# Side chains at the interface of a minibinder and a bacterial Ryr domain protein

The starting design was a 94-residue minibinder that lay against its target, a bacterial ryanodine receptor Ryr domain-containing protein, in two ways. Its N-terminal strand paired with a strand near the target's C-terminus, and, beyond a connecting loop, its first two helices rested on the target's helices and N-terminal segment.

Target sequence: MPKPIETANIQLPDELLELTEKLAENSHDHWAKLRMEQGWTWGEERNDSKKTHPDLVPYQDLPESEKDYDRRTAMETLKAILALRYTINKKSINLPSQA

Starting design: HEVWSIPAEDGSPRSAKNLAKAFVEQAVALAEEATSPDELEAVWQRAQGQLRNLILIAESVAPPEDIAAAEAILERLERGEDSLEEILEDIRAQ

Predicted structure:
């Protein structure tokens, strides 16, 4: 029988917090793109009949509570990956140094 | 651009497919514990979010066939036409 992945005691290293923010932004961008493809536009209040939503803004302009929701989902994904005995390794793309 | 890899500690290949399978297994277990339609919807949304995040992290390094397998699972979750159990059975048959 499958069981839930236990993540309560997993702490994410600080370097993965940058990844958390990138994932949260991507999740928002994905949602916003789908909404706009379905005809939604920005509006001060959500209105399903007019297809308006206040969160159809760049991620950086979202209220912190909305960013925190996306961050929480990203954090839980990363914690689950670690709990399943995978590692998450950052690689930097080397760019030529310029003066 | 930063690039991330997700190697298994035991050296197993196909990290994206295997993690996607684990997330669907979790969703099946959580769905069995759900006591309301809202809880069940949350289980589906969590699984989809987890797969989207996984694919973004892994896509730069994982073999194309590994990513394609994870993407196919996400597509089935997003369509919502199959049960979580049917999706899991098909993953296991591969």
């Amino acid at each position: 029988m499958p069981k839930p992945i236990e993540t309560a005691n997993i702490q994410l290293p600080d370097e993965l917090l940058e990844l958390t923010e990138k994932l949260a932004e991507n999740s928002h961008d994905h949602w916003a793109k789908l909404r706009m493809e379905q005809g939604w536009t920005w509006g001060e209040e959500r209105n399903d009949s007019k297809k308006t939503h206040p969160d159809l803004v760049p991620y950086q302009d979202l209220p912190e509570s909305e960013k925190d929701y996306d961050r929480r989902t990203a954090m839980e994904t990363l914690k689950a990956i670690l709990a399943l005995r995978y590692t998450i390794n950052k690689k930097s793309i080397n760019l030529p140094s310029q003066a | 651009h930063e690039v991330w890899s997700i190697p298994a500690e035991d050296g197993s290949p196909r990290s994206a497919k295997n993690l996607a399978k684990a997330f669907v297994e979790q969703a099946v277990a959580l769905a069995e514990e759900a006591t309301s339609p809202d809880e069940l919807e949350a289980v589906w949304q969590r699984a989809q979010g987890q797969l989207r995040n996984l694919i973004l992290i892994a896509e730069s390094v994982a073999p194309p066939e590994d990513i394609a397998a994870a993407e196919a699972i996400l597509e089935r979750l997003e369509r919502g036409e199959d049960s979580l159990e049917e999706i899991l059975e098909d993953i296991r048959a591969q």

All structures and binding outcomes described here were computer predictions, not measurements.

In the strand, binder V3 and S5 made backbone hydrogen bonds with target K91 and N89. The binder's loop and the beginning of its first helix covered target I81, L84 and Y86, while its second helix crossed target L19, L23, N26 and H30. Each candidate carried one replacement in the binder and was compared with the parent, meaning the best design up to that point.

## The strand, the loop and the first helix

The first candidate, A22→F, changed a first-helix alanine that rested against target L84. It was predicted to bind worse, and the parent was kept. The phenylalanine still met L84, but neighboring binder F23 lost its contact with target I5. The larger ring may have shifted the helix without finding any new partner.

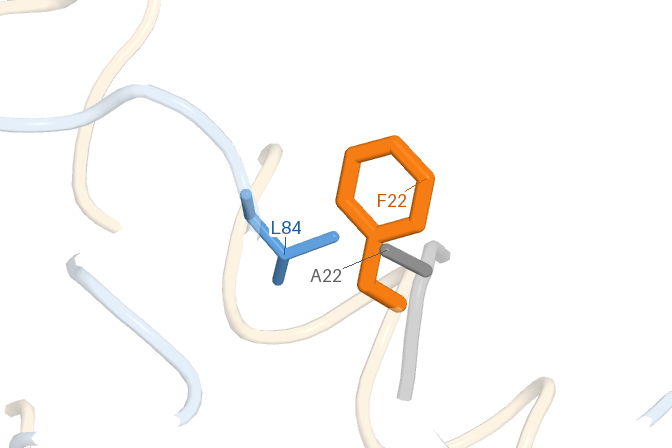
A22→F beside target L84, with the old side chain in gray, the new one in orange and the target in blue. In every panel, a dashed line is a polar contact in that particular model; the text follows the consensus of the predictions, so the two can differ.

One turn earlier, binder L19 packed against target I81, L84 and Y86. The replacement L19→M was predicted to be strongly deleterious and was dropped. The candidate could not be placed reliably on the target, so its contacts could not be read. Methionine is also hydrophobic, which suggests that this site depended on the branched shape of leucine as well as its nonpolar character.

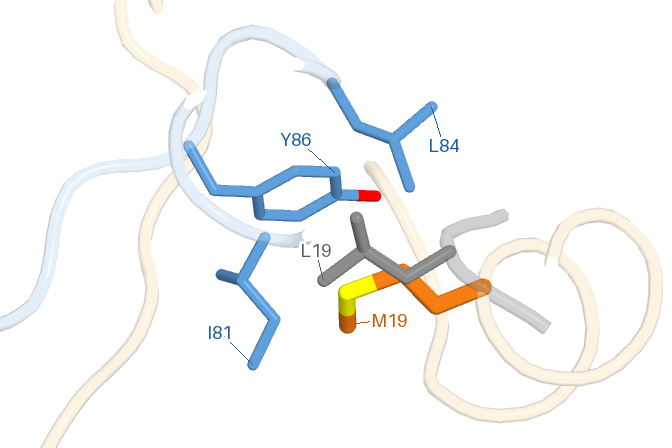
L19→M with target I81, L84 and Y86.

In the loop, A8→L enlarged a residue that touched target Y86. The predicted effect was neutral, so alanine stayed. Leucine lay against the same tyrosine, and its extra carbons apparently added little. Farther away, binder R52 gained contacts with target S27 and W31, with no evident benefit.

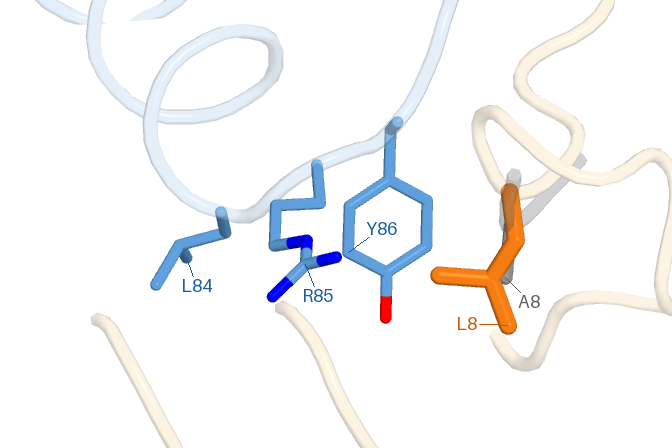
A8→L near target L84, R85 and Y86.

The adjacent binder residue, P7, made a backbone hydrogen bond with target T87 and leaned on target N89. With P7→R, the candidate was expected to bind about as well as the parent and was not retained. Arginine preserved the backbone pairing and added hydrogen bonding to T87, but it gave up the N89 contact and brought a positive charge near target K91. These gains and losses may have canceled.

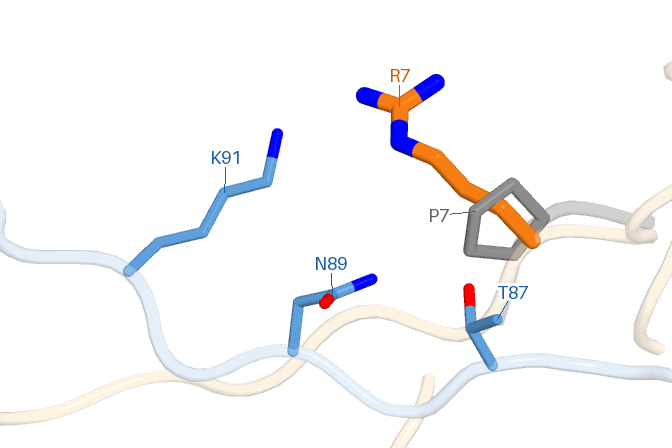
P7→R with target T87, N89 and K91.

W4→H altered a strand residue whose side chain spanned target L16 and L19 on a helix and target I88, N89 and K90 along the paired segment. It was predicted to destabilize the complex severely, and tryptophan was kept. No dependable bound arrangement emerged. Histidine is smaller and more polar, and probably could not cover the hydrophobic surface between the target's helix and strand.

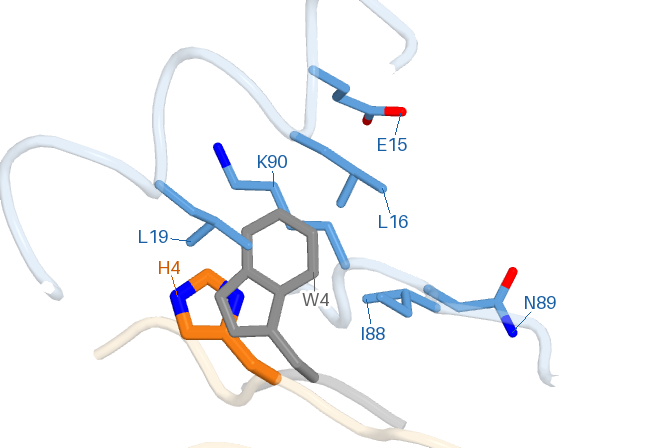
W4→H among target E15, L16, L19, I88, N89 and K90.

L19→D returned to the binder leucine seated against target I81, L84 and Y86. This candidate was expected to be a much weaker binder and was set aside. Its position on the target was too uncertain to interpret. Burying a carboxylate among nonpolar groups costs it its surrounding water, a likely penalty here, although the methionine result suggested that losing leucine's shape was already costly.

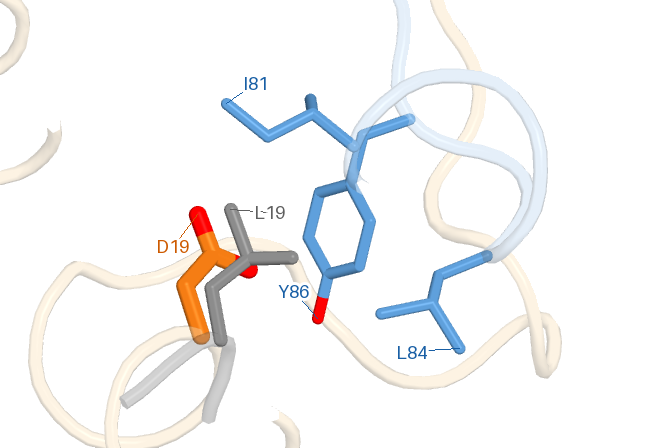
L19→D laid onto the parent's pose, with target I81, L84 and Y86.

Farther along the first helix, A29→E replaced an alanine that sat against target P2 and K3. Predicted binding was essentially unchanged, and the parent stood. The glutamate only grazed target P2 and P4. This spot probably lay at the rim of the interface, where a charged group could remain in water.

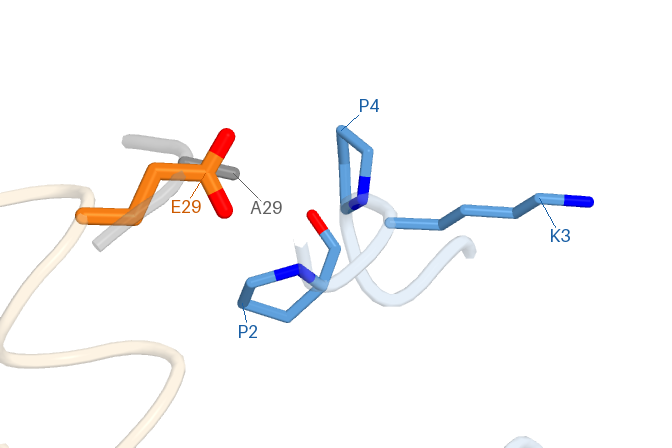
A29→E beside target P2, K3 and P4.

Just past the strand, binder I6 contacted target I81 and Y86. The I6→N candidate was predicted to bind far worse and was discarded. It yielded no trustworthy model of the complex. Asparagine is not much smaller than isoleucine, so the likely problem was a polar amide on the same hydrophobic patch that binder L19 covered.

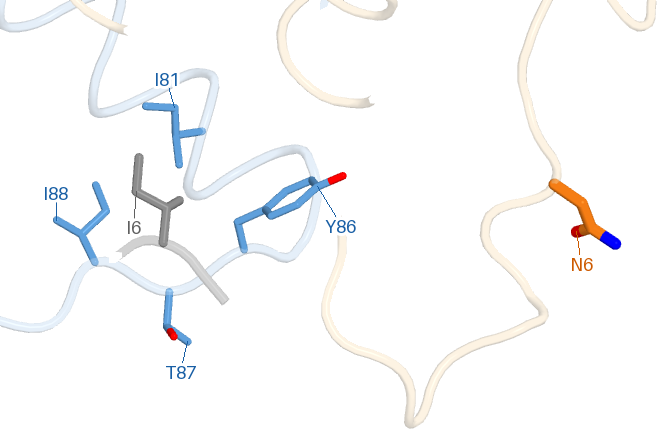
I6→N superimposed on the parent's pose, with target I81, Y86, T87 and I88.

S15→V changed a serine at the beginning of the first helix that touched target Y86. The replacement was predicted to be strongly beneficial, and this candidate became the parent. Valine packed against the same tyrosine, plausibly offering its ring a better nonpolar partner than a hydroxyl had.

The surrounding contacts also shifted. Binder S5 gained a hydrogen bond to the backbone of target N89, binder V61 reached target K91, and binder E2 no longer sat near the like charge of target E18. Meanwhile, binder P7 lost its backbone bond to target T87, and binder A8 left Y86. Part of the predicted gain may therefore have come from a resettling of the strand and loop.

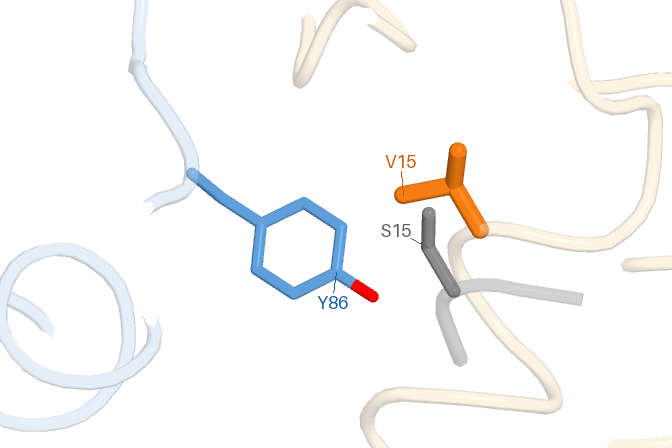
S15→V next to target Y86.

## The margins of the interface

Binder E33, late in the first helix, had no consistent contact with the target. Reversing its charge with E33→R was predicted to be neutral, and the replacement was not carried forward. Arginine merely brushed target P2, so the sign of the charge seemed to matter little here.

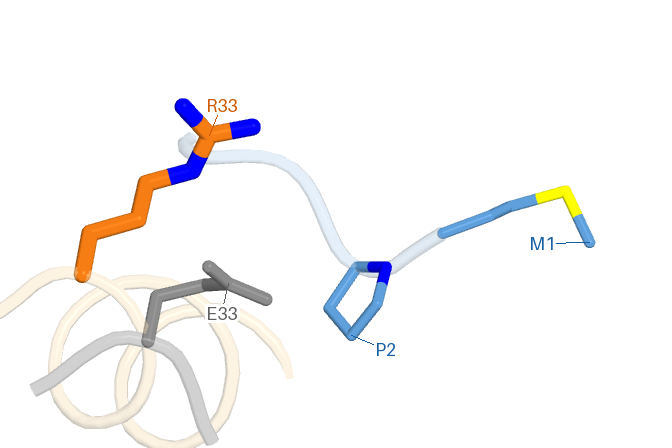
E33→R near target M1 and P2.

At the tip of the strand, H1→M replaced a residue that, in the parent, paired its backbone with target I93 and touched target L95. The candidate was expected to be neither a stronger nor a weaker binder, and histidine remained. Methionine lost the L95 contact but held the backbone bond, which most side chains could be expected to allow.

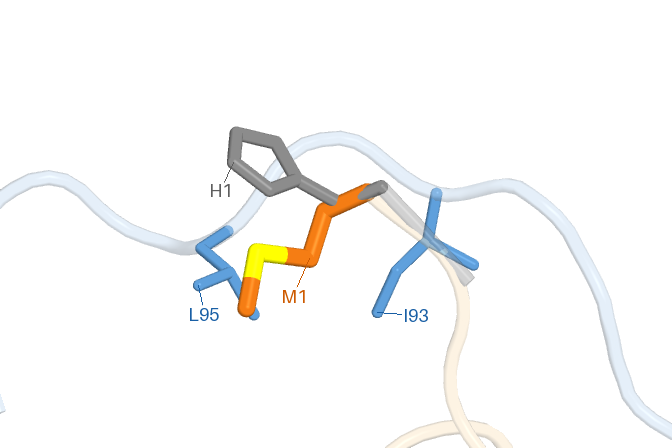
H1→M with target I93 and L95.

L51→I exchanged one hydrophobic isomer for another at a second-helix position with no lasting target contact. It made no appreciable difference to predicted binding and was not adopted. Isoleucine likewise stayed clear of the target. Binder P7 picked up a contact with target N89, to no apparent effect.

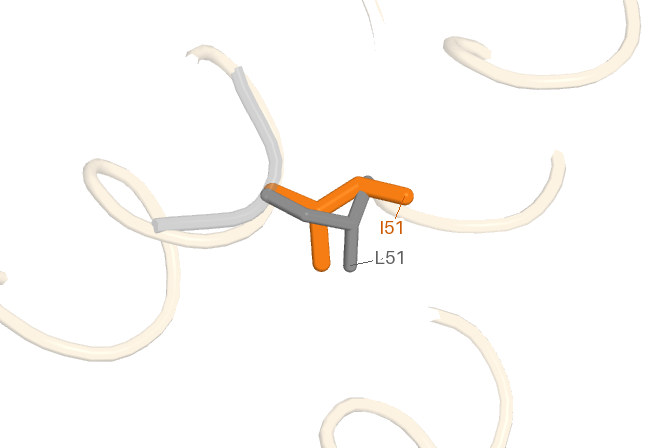
L51→I, with no target residue close enough to be drawn.

## The second helix and its surroundings

Binder L56 faced a target helix, touching L23 and N26. L56→F was predicted to stabilize the complex, and it joined V15 in the parent. The ring kept both partners and extended to target L19 and K22, so broader coverage of that helix was a likely reason. Elsewhere, binder E41 formed a salt bridge with target R46, binder R52 met target S27, and binder P7 met target N89.

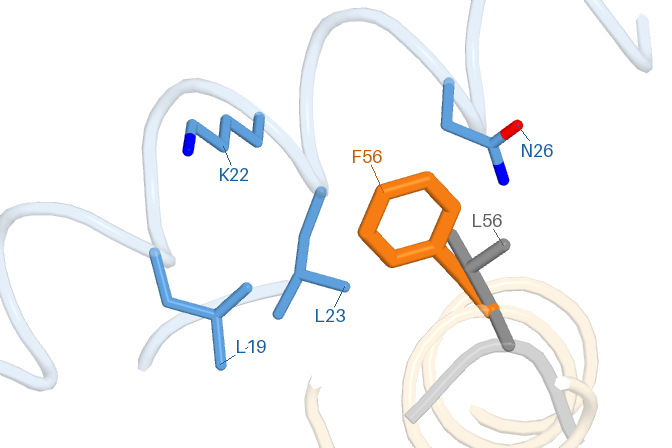
L56→F against target L19, K22, L23 and N26.

The binder's own R46, also on the second helix, formed a salt bridge with target E76. The R46→F candidate was predicted to bind better and became the parent. Phenylalanine packed against target T73 and E76. In addition, binder Q50 reached target T77, and binder Q26 gained a contact with target P4 and a hydrogen bond to the backbone of target I5. Exposed salt bridges often contribute little because water competes for both charges, so the ring and the added neighboring contacts may have outweighed the lost ion pair.

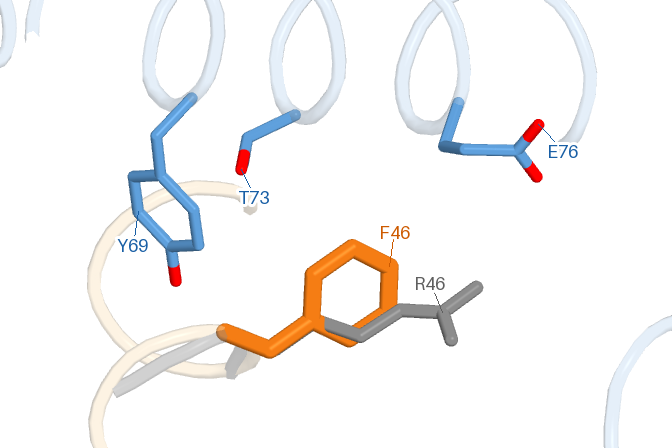
R46→F with target Y69, T73 and E76.

On the neighboring first helix, V28→A trimmed a side chain that lay against target P2. The predicted outcome was neutral, and valine was retained. Alanine had no regular contact with the target, and binder A29 also lost touch with target P2 and K3. As with A29→E, packing at the very start of the target chain appeared dispensable.

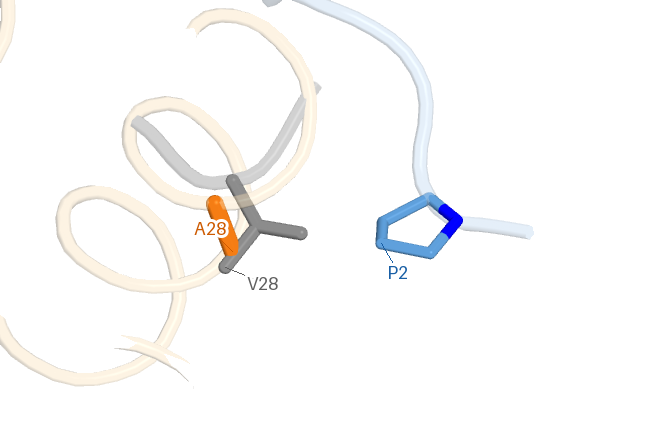
V28→A beside target P2.

## Along the target helix from L16 to N26

In the parent, binder F56 now rested on target K22, L23 and N26. F56→R was predicted to leave the complex about as stable as before, so phenylalanine stayed. Arginine lost K22 but packed against L23 and N26 and hydrogen-bonded to the latter. Its long aliphatic stem and polar tip may have offered a different way to engage more of this helix than leucine had.

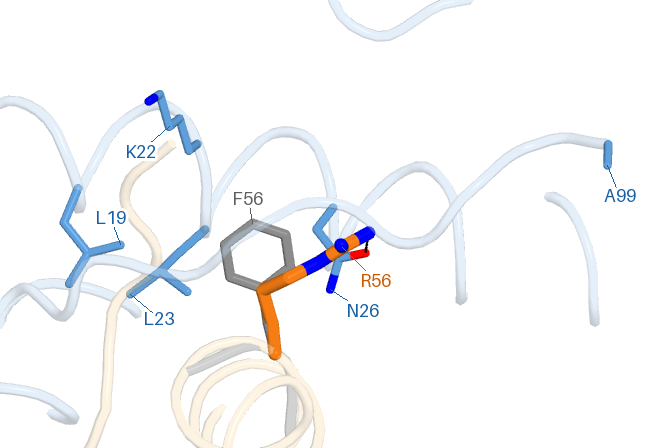
F56→R with target L19, K22, L23, N26 and A99.

W4→Y revisited the binder tryptophan that contacted target L16, L19, I88, N89 and K90. This candidate was expected to bind about as well as the parent, which was kept. Tyrosine held on to L16, L19 and K90 but not I88 or N89. Binder E9 gained a hydrogen bond to target T87, while binder V61 lost target K91. Set beside the histidine result, this suggested that the site needed an aromatic side chain large and nonpolar enough to cover the target's leucines.

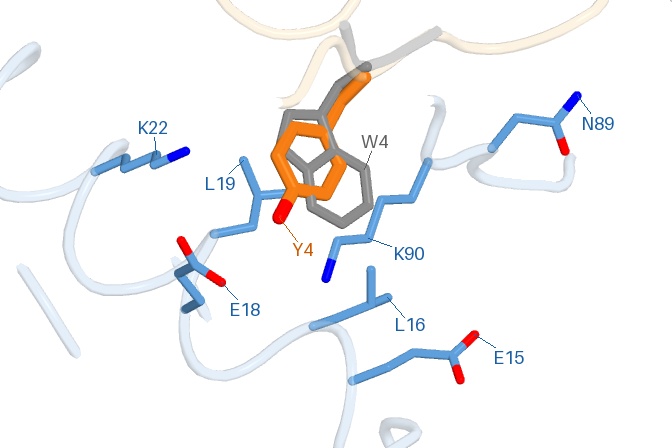
W4→Y among target E15, L16, E18, L19, K22, N89 and K90.

## The interface as a whole

The best design of the series carried S15→V/R46→F/L56→F. It was predicted to bind far better than the starting design, and its interface was modelled with confidence.

Final design: HEVWSIPAEDGSPRVAKNLAKAFVEQAVALAEEATSPDELEAVWQFAQGQLRNLIFIAESVAPPEDIAAAEAILERLERGEDSLEEILEDIRAQ

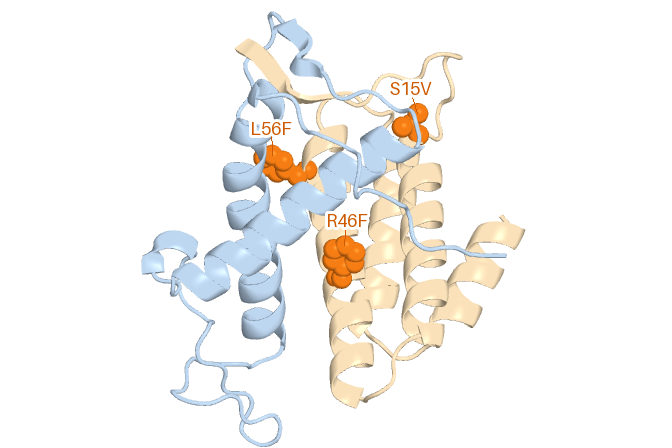
The final complex, with the target in pale blue, the binder in pale orange and the side chains that differ from the start as orange spheres.

Above all, the predictions favored well-fitted nonpolar side chains on the target's I81, L84 and Y86 patch, supplied by binder I6, V15 and L19. They also favored a strand paired with target N89 to I93 and anchored by a large aromatic residue, tryptophan or tyrosine, at binder position 4. On the binder's second helix, they preferred phenylalanine to arginine at position 46, facing target T73 and E76, and a large side chain, phenylalanine or arginine, at position 56, facing target L23 and N26.

The changes to avoid in the binder, by the same predictions, were polar or charged residues at positions 6, 15 and 19, even the seemingly conservative methionine at 19, histidine at 4, and a bulky ring at 22. The replacements tried at binder positions 1, 7, 8, 28, 29, 33 and 51 made little predicted difference, which left those positions as the likeliest places to tolerate variation.